How do you hold on to a surface where greasy side chains sit among positive charges? That is the problem posed by this site on an MRH domain of the human cation-independent mannose-6-phosphate receptor. Leucines, valines and a tryptophan lie beside arginines, a lysine and loops rich in hydrogen-bonding groups.

The target sequence is: LECKFVQKHKTYDLRLLSSLTGSWSLVHNGVSYYINLCQKIYKGPLGCSERASICRRTTTGDVQVLGLVHTQKLGVIGDKVVVTYSKGYPCGGNKTASSVIELTCTKTVGRPAFKRFDIDSCTYYFSWDSRAACAV

The starting design, a 79-residue helical minibinder, is: QEYGSLSPEQQQRFLDRVEQFADEVDSGQLSESDFDAFQEASQQPLAEQAETDPAAGRLLERARRLFRRVRRRIRRRAQ

Backbone model:
Amino acid sequence: LECKFVQKHKTYDLRLLSSLTGSWSLVHNGVSYYINLCQKIYKGPLGCSERASICRRTTTGDVQVLGLVHTQKLGVIGDKVVVTYSKGYPCGGNKTASSVIELTCTKTVGRPAFKRFDIDSCTYYFSWDSRAACAV
Amino acid sequence: QEYGSLSPEQQQRFLDRVEQFADEVDSGQLSESDFDAFQEASQQPLAEQAETDPAAGRLLERARRLFRRVRRRIRRRAQ
């Protein structure tokens, strides 16, 4: 899947964060999140769709898809590289889960962190201070 | 299952990416510091997987040797 893009005459390359063998993981309030960019999650928990780019495992062990690889959108908003995924688990009101990963250019690779959940849109926000967000 | 062993195809794709990035440094498309960042980003997930997957452990060892060889090549050309 596309992992480089050009916007406003700057080139961005997210391949540093695209795992070919696994995923990035984090824990927030006992919930485990698994994220990959430009690729599906490899070696994710049972119940994570093989088309999923983001999944979580709840404290009760339920596994929920937070976005599918093929729905990926890449862009820059303000000073941040923004990656979005959608068509996740059904969360009521004819909504499906979506994810937004907001990356800020720093000197290190970093790790993703949970930012917030927006209940009205069923959208999970993550932040990632990473060298990958720097224009090349 | 929550896991599976790394397939030979996944292992080869990873090693191919290392060589691809090394070639991009050699051609000036990537900086040496970009390659250092790639090495850091790639080793962390493999180290985590190696705790439960011997194939990931072996790939990490192979990758470390490949990174060392490539880095020597890159620095020799920069002289």
């Amino acid at each position: 899947l596309e992992c480089k893009f050009v916007q406003k005459h700057k080139t961005y390359d997210l391949r540093l964060l695209s795992s070919l063998t696994g995923s990035w993981s984090l824990v927030h309030n006992g919930v485990s999140y698994y994220i990959n960019l430009c690729q599906k999650i490899y070696k994710g928990p049972l119940g994570c769709s093989e088309r999923a780019s983001i999944c979580r495992r709840t404290t009760t062990g339920d596994v929920q898809v937070l976005g599918l690889v093929h729905t990926q959108k890449l862009g820059v908003i303000g000073d941040k590289v923004v990656v979005t995924y959608s068509k996740g688990y059904p969360c009521g009101g004819n909504k499906t889960a979506s994810s937004v990963i907001e990356l800020t250019c720093t000197k290190t690779v970093g790790r993703p962190a949970f930012k917030r959940f927006d209940i009205d849109s069923c959208t999970y926000y993550f932040s990632w201070d990473s060298r990958a967000a720097c224009a090349v | 299952q929550e896991y599976g062993s790394l397939s030979p195809e996944q292992q080869q794709r990873f090693l191919d990416r290392v060589e691809q990035f090394a070639d991009e440094v050699d051609s000036g498309q990537l900086s040496e510091s970009d390659f250092d960042a790639f090495q850091e980003a790639s080793q962390q997930p493999l180290a985590e997987q190696a705790e439960t997957d011997p194939a990931a452990g072996r790939l990490l060892e192979r990758a470390r040797r490949l990174f060392r060889r490539v880095r020597r090549r890159i620095r020799r050309r920069a002289q």

All structures and binding outcomes here are predictions, with no affinity measurements behind them. Each new design is made from, and compared with, the best one so far, which we call the working design.

The first design is E19Q+A41M. Binder E19, in helix 1, has no steady target contact, while A41, in helix 2, nestles against target L16, W24 and V109. Predicted binding is weaker. The methionine keeps L16 and W24 but loses V109, and binder R17 and Q49 lose hydrogen bonds to the target backbone. A longer side chain may prop the helix away, though E19Q could contribute.

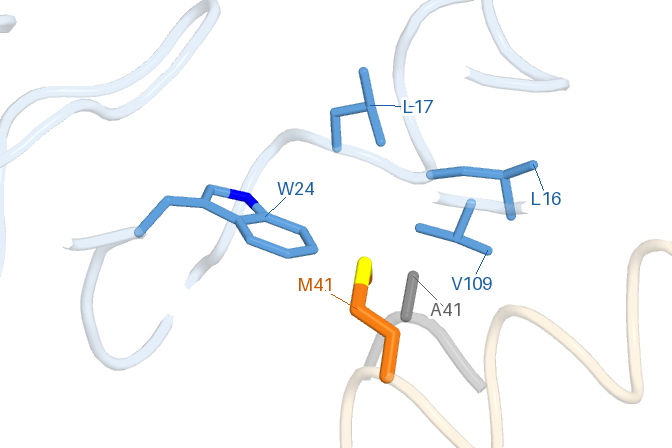
A41M, with the old side chain in gray, the new one in orange, and target L16, L17, W24 and V109 in blue. In every panel, a dashed line is a polar contact in that particular model; a bond that most other predictions lack is treated as absent in the text.

Next is R17W+S31D. Binder R17 hydrogen-bonds to the backbone of target R15 and S18 and rests on L20; binder S31, in a loop, grazes target R131. The result is a large predicted loss. The binder has no reliable placement, so contacts cannot tell us which mutation is responsible.

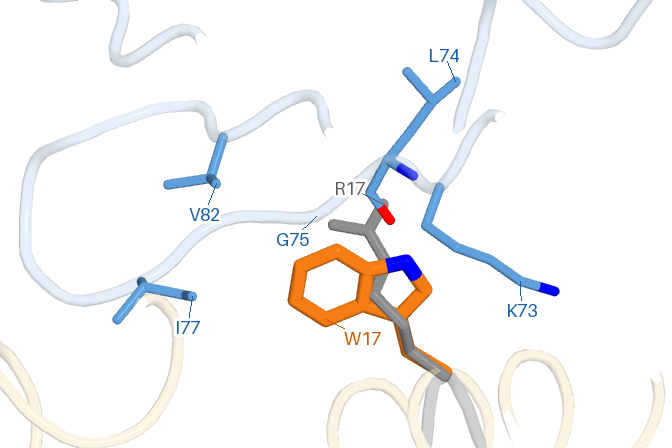
R17W, with the old binder laid onto the new pose, and target K73, L74, G75, I77 and V82.

Q1I+E24D changes the binder's first residue, which brushes target G44 and L46, and a helix 1 glutamate salt-bridged to target R15. Predicted binding is about the same, and the starting design stays. The isoleucine lies against target L46, and the aspartate keeps the salt bridge, suggesting that a shorter acid can serve here.

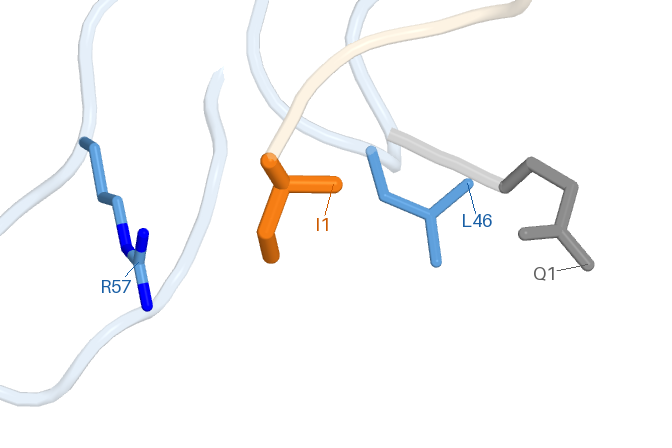
Q1I beside target L46 and R57, with the old binder laid onto the new pose.

E40V+Q49E alters helix 2, where E40 leans on target V109 and Q49 touches target K43 while hydrogen-bonding to the backbone of T21. The modelled interaction gets stronger, and this becomes the working design. Valine keeps the V109 contact, and the new glutamate forms a salt bridge with K43. Either could help: one matches a nonpolar neighbor, and the other a positive charge.

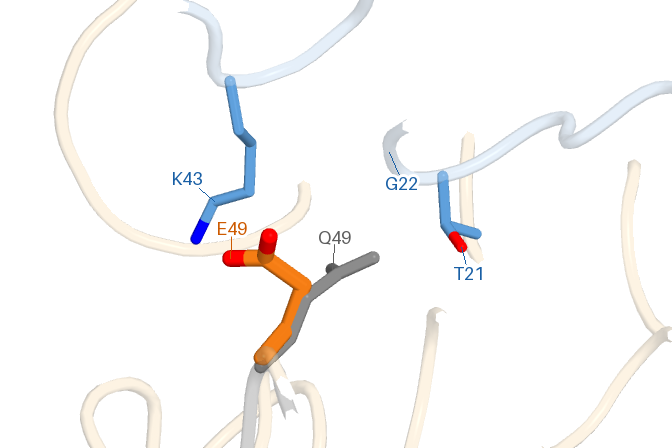
Q49E with target T21, G22 and K43.

In Y3R+P45L, the outgoing tyrosine touches target L46, and the helix 2 proline sits against target S19, S23 and W24. This brings a large predicted gain, and both mutations are carried forward. Binder L45 settles on target W24 and binder E49 hydrogen-bonds to target T21, while the arginine only skims target K43. Leucine plausibly offers both a more regular helix and a good partner for tryptophan, although its effect is not isolated.

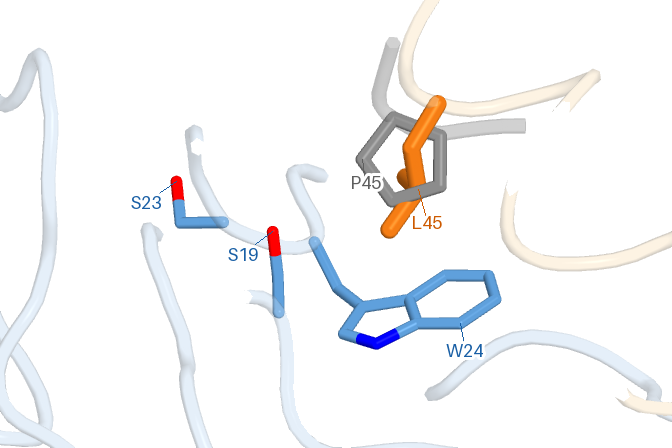
P45L with target S19, S23 and W24.

R13V+L45F replaces that leucine on target W24, along with a helix 1 arginine in faint contact with target L20 and Y42. By the model, this design is far less likely to bind. The valine hardly reaches L20. Phenylalanine touches target S19 and W24, but binder A41 loses W24 and binder E49 loses its hydrogen bond to target T21. The ring may be too bulky to let its neighbors sit closely.

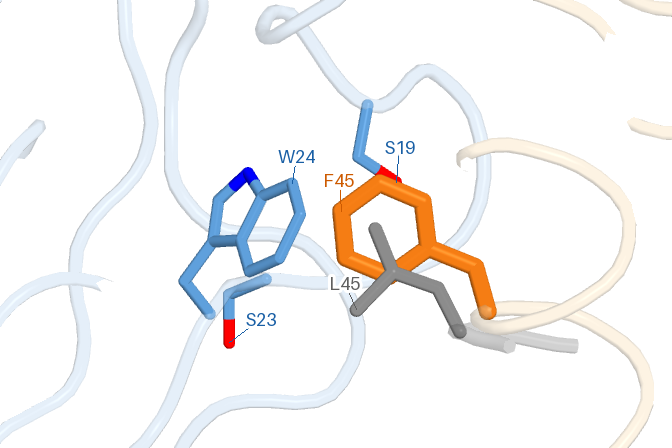
L45F with target S19, S23 and W24.

Q44L+L45H changes the same leucine and the glutamine before it, which lightly touches target W24 and R111. Predicted binding is much weaker. Binder L44 just grazes R111, while the histidine leaves W24 to hydrogen-bond with target S19 and the backbone of S23. Binder A41 also loses W24. The new polar bonds seem a poor trade for covering the tryptophan.

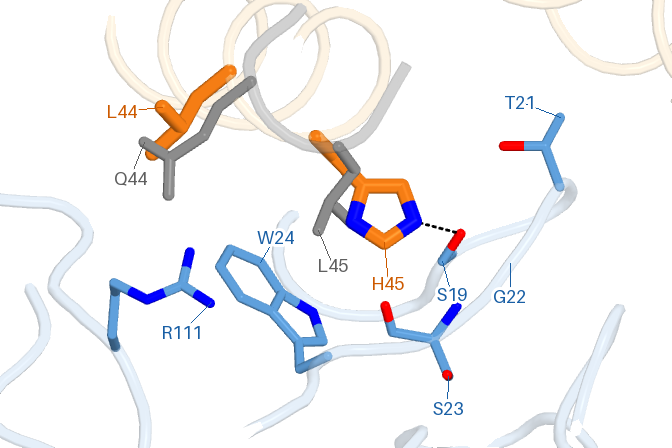
L45H and Q44L with target S19, T21, G22, S23, W24 and R111.

With F21E+V40F, the residues replaced are a helix 1 phenylalanine lying against target R15 and the valine on target V109. The modelled interaction gets far weaker. The glutamate scarcely touches R15 despite its opposite charge, while the new phenylalanine still meets V109. Lost packing against the arginine, excess bulk at binder position 40, or both could be the cause.

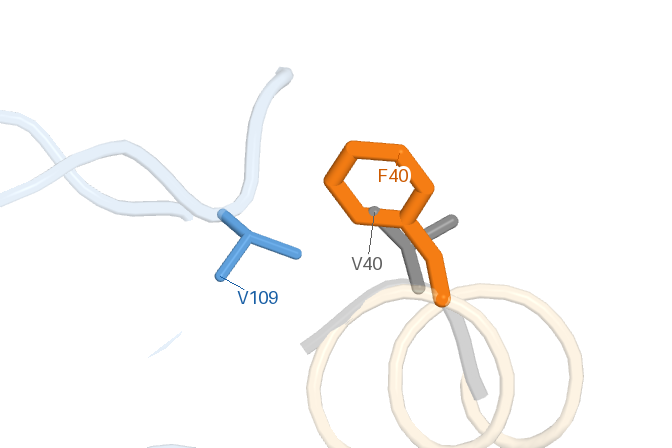
V40F beside target V109.

R3H+R17V removes two binder arginines: R3, at the edge of target K43, and R17, which touches target L20 and bonds to the backbone of S18. Expected affinity is essentially unchanged, so neither mutation is kept. Histidine lies along target K43, G44 and L46 and bonds to the G44 backbone; valine keeps only L20. Either the lost hydrogen bond is dispensable or the histidine compensates.

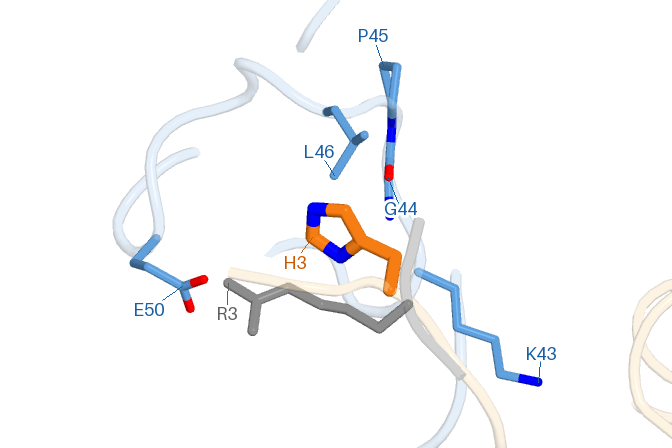
R3H with target K43, G44, P45, L46 and E50.

F14I+E24Q pairs two helix 1 mutations. Binder F14 has glancing contact with target L20 and T21, and binder E24 makes the salt bridge to target R15. The pair is expected to reduce affinity sharply. No dependable pose emerges, leaving no new contacts to read. Since aspartate was tolerated at position 24, losing the charge is a reasonable suspect, but F14I cannot be excluded.

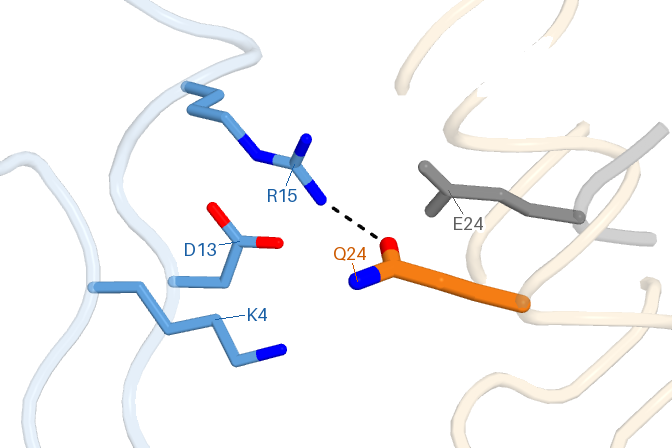
E24Q with target K4, D13 and R15.

L6Q+E49Q changes a loop leucine touching target T21 and K43, and the glutamate that hydrogen-bonds to target T21 and the G22 backbone. A large predicted loss follows. The binder adopts a different pose, with Q6 against target I119 and Q49 bonded to the backbone of target F117. Disturbing both T21 neighbors at once may unseat it, but the shift obscures each mutation's role.

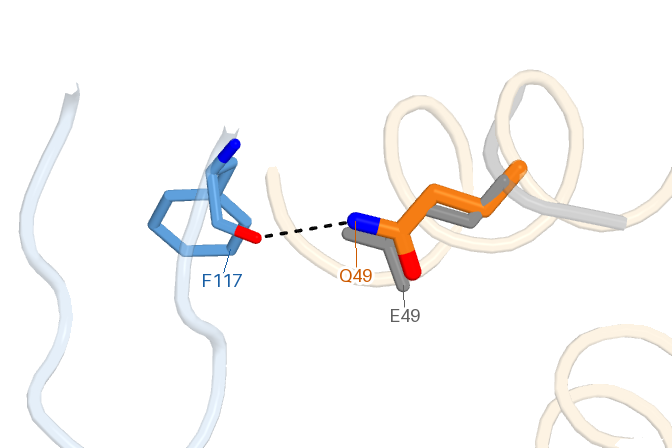
E49Q near target F117, with the old binder laid onto the new pose.

In Q1I+D34M, the glutamine starts out against target L46, and the helix 2 aspartate is salt-bridged to target R131. Predicted binding is stronger, making this the working design. Isoleucine meets target P45 and R57, methionine spans target L16 and R131, and binder S33 and A37 regain contact with R131. A flexible nonpolar chain across leucine and arginine may be worth more than a salt bridge that competes with water.

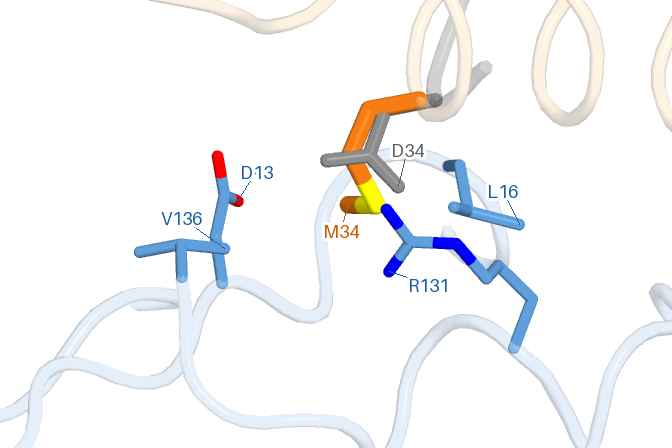
D34M with target D13, L16, R131 and V136.

F21L+E49Q revisits the ring on target R15 and the glutamate that now bonds to target T21 and pairs with K43. The modelled interaction holds about level, and the working design stands. Leucine only brushes R15; glutamine keeps T21 but gives up K43. Binder E2 picks up target K43 and G44, which may offset those losses.

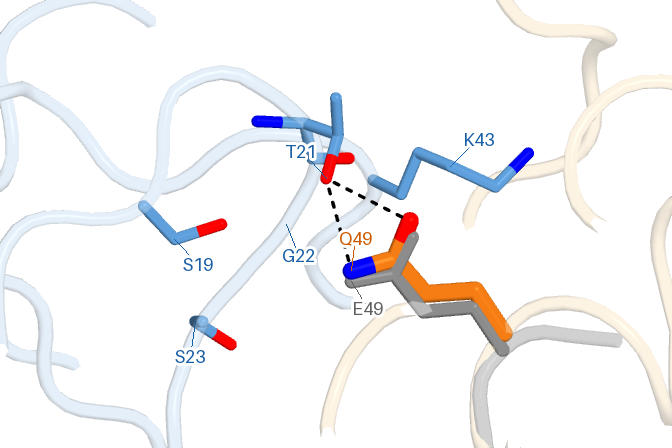
E49Q with target S19, T21, G22, S23 and K43.

I1Q+E49Q combines the same glutamate mutation with removal of the isoleucine on target P45 and R57. There is no clear predicted gain or loss, and neither is kept. Binder Q1 hydrogen-bonds to the backbone of target L46, C48 and S49, while binder Q49 again holds target T21. The binder's tip appears able to use either polar or nonpolar contacts.

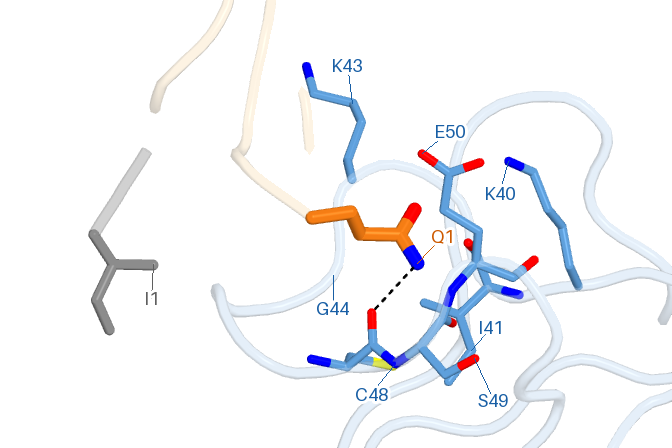
I1Q with target K40, I41, K43, G44, C48, S49 and E50, and the old binder laid onto the new pose.

L6S+F14M replaces the loop leucine resting on target T21 and the phenylalanine that skirts target L20 and T21. By the model, this design is about as likely to bind, so the working design remains. Serine still touches T21, and methionine just reaches L20. Neither original side chain seems essential in this setting.

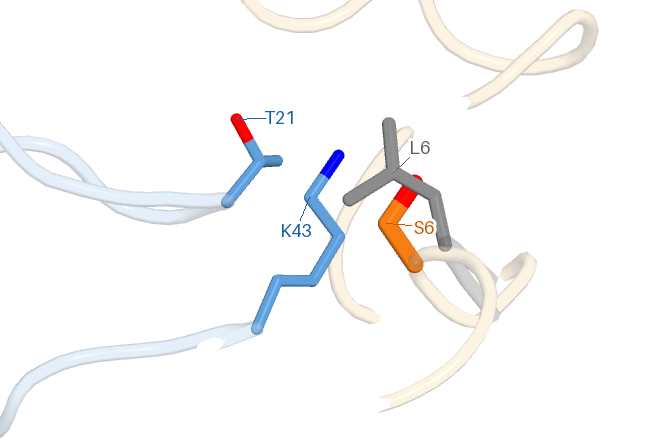
L6S with target T21 and K43.

S5R+A37F changes a loop serine with no lasting target contact and a helix 2 alanine against target R131. The mutations are expected to reduce affinity. The arginine finds no steady partner, while phenylalanine reaches target L16, L17, V109, R131 and A132. However, binder M34 loses R131, and binder R17 loses its bonds to the target backbone. The ring may win its contacts by displacing others.

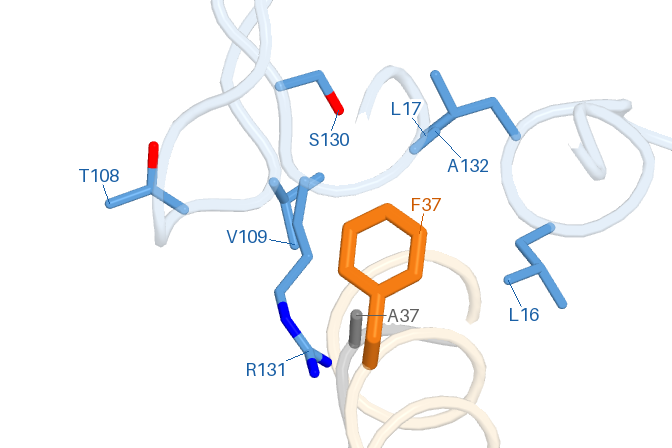
A37F with target L16, L17, T108, V109, S130, R131 and A132.

R17Q+E49Q neutralizes the arginine that touches target L20 and bonds to the R15 and S18 backbone, along with the glutamate on target T21 and K43. Predicted binding changes little, and the pair is not adopted. Binder Q17 retains L20, and binder Q49 retains its hydrogen bond to T21. These surviving contacts may matter more than either charge.

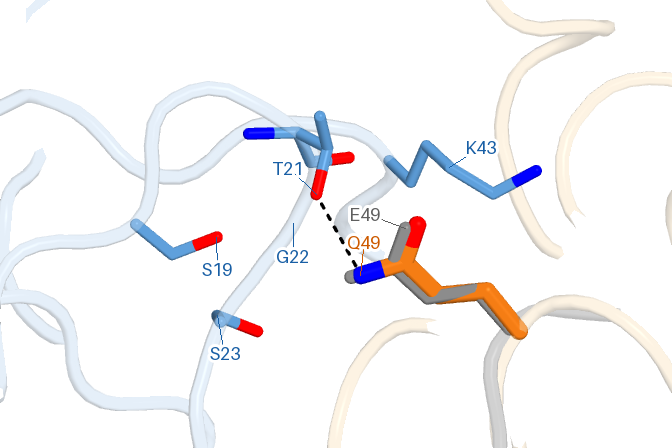
E49Q among target S19, T21, G22, S23 and K43.

The best design overall carries Q1I+Y3R+D34M+E40V+P45L+Q49E, and its predicted binding is far stronger than that of the start, with a confidently modelled interface.

Its sequence is: IERGSLSPEQQQRFLDRVEQFADEVDSGQLSESMFDAFQVASQQLLAEEAETDPAAGRLLERARRLFRRVRRRIRRRAQ

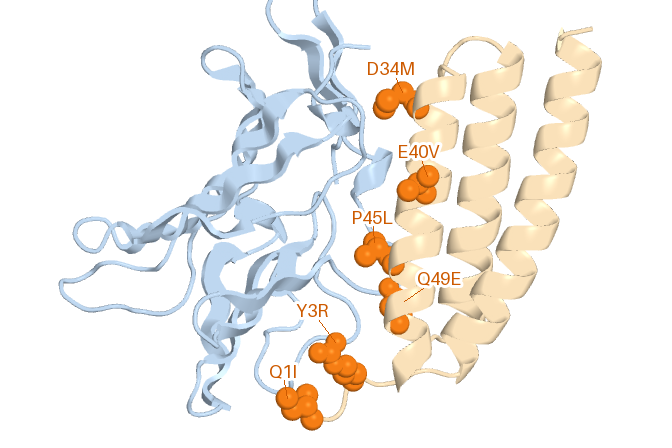
The final complex, with the target in pale blue, the binder in pale orange, and side chains that differ from the start as orange spheres.

What does this target want? Because mutations came in pairs, individual preferences are inferences, but the predictions favor a helix 2 face of modestly sized nonpolar side chains. That means leucine at binder position 45 on target W24, valine at 40 on target V109, and methionine at 34 across target L16 and R131, with small alanines at binder positions 37 and 41.

Around that face, they favor an acid at binder position 24 for target R15, and glutamate or glutamine at 49 to hydrogen-bond with target T21. Binder E48 and D53 add salt bridges to target R111 and K43, though neither was varied. Binder position 21 accepts phenylalanine or leucine, position 17 can meet target L20 with arginine, valine or glutamine, and the binder's tip is fairly tolerant.

The changes to avoid are those that accompany predicted losses: extra bulk at binder positions 37, 40 or 41, phenylalanine or histidine at 45, tryptophan at 17, glutamate at 21, a neutral amide at 24, and glutamines at 6 and 49 together. On this surface, the predictions favor side chains that fit while leaving their neighbors' contacts intact.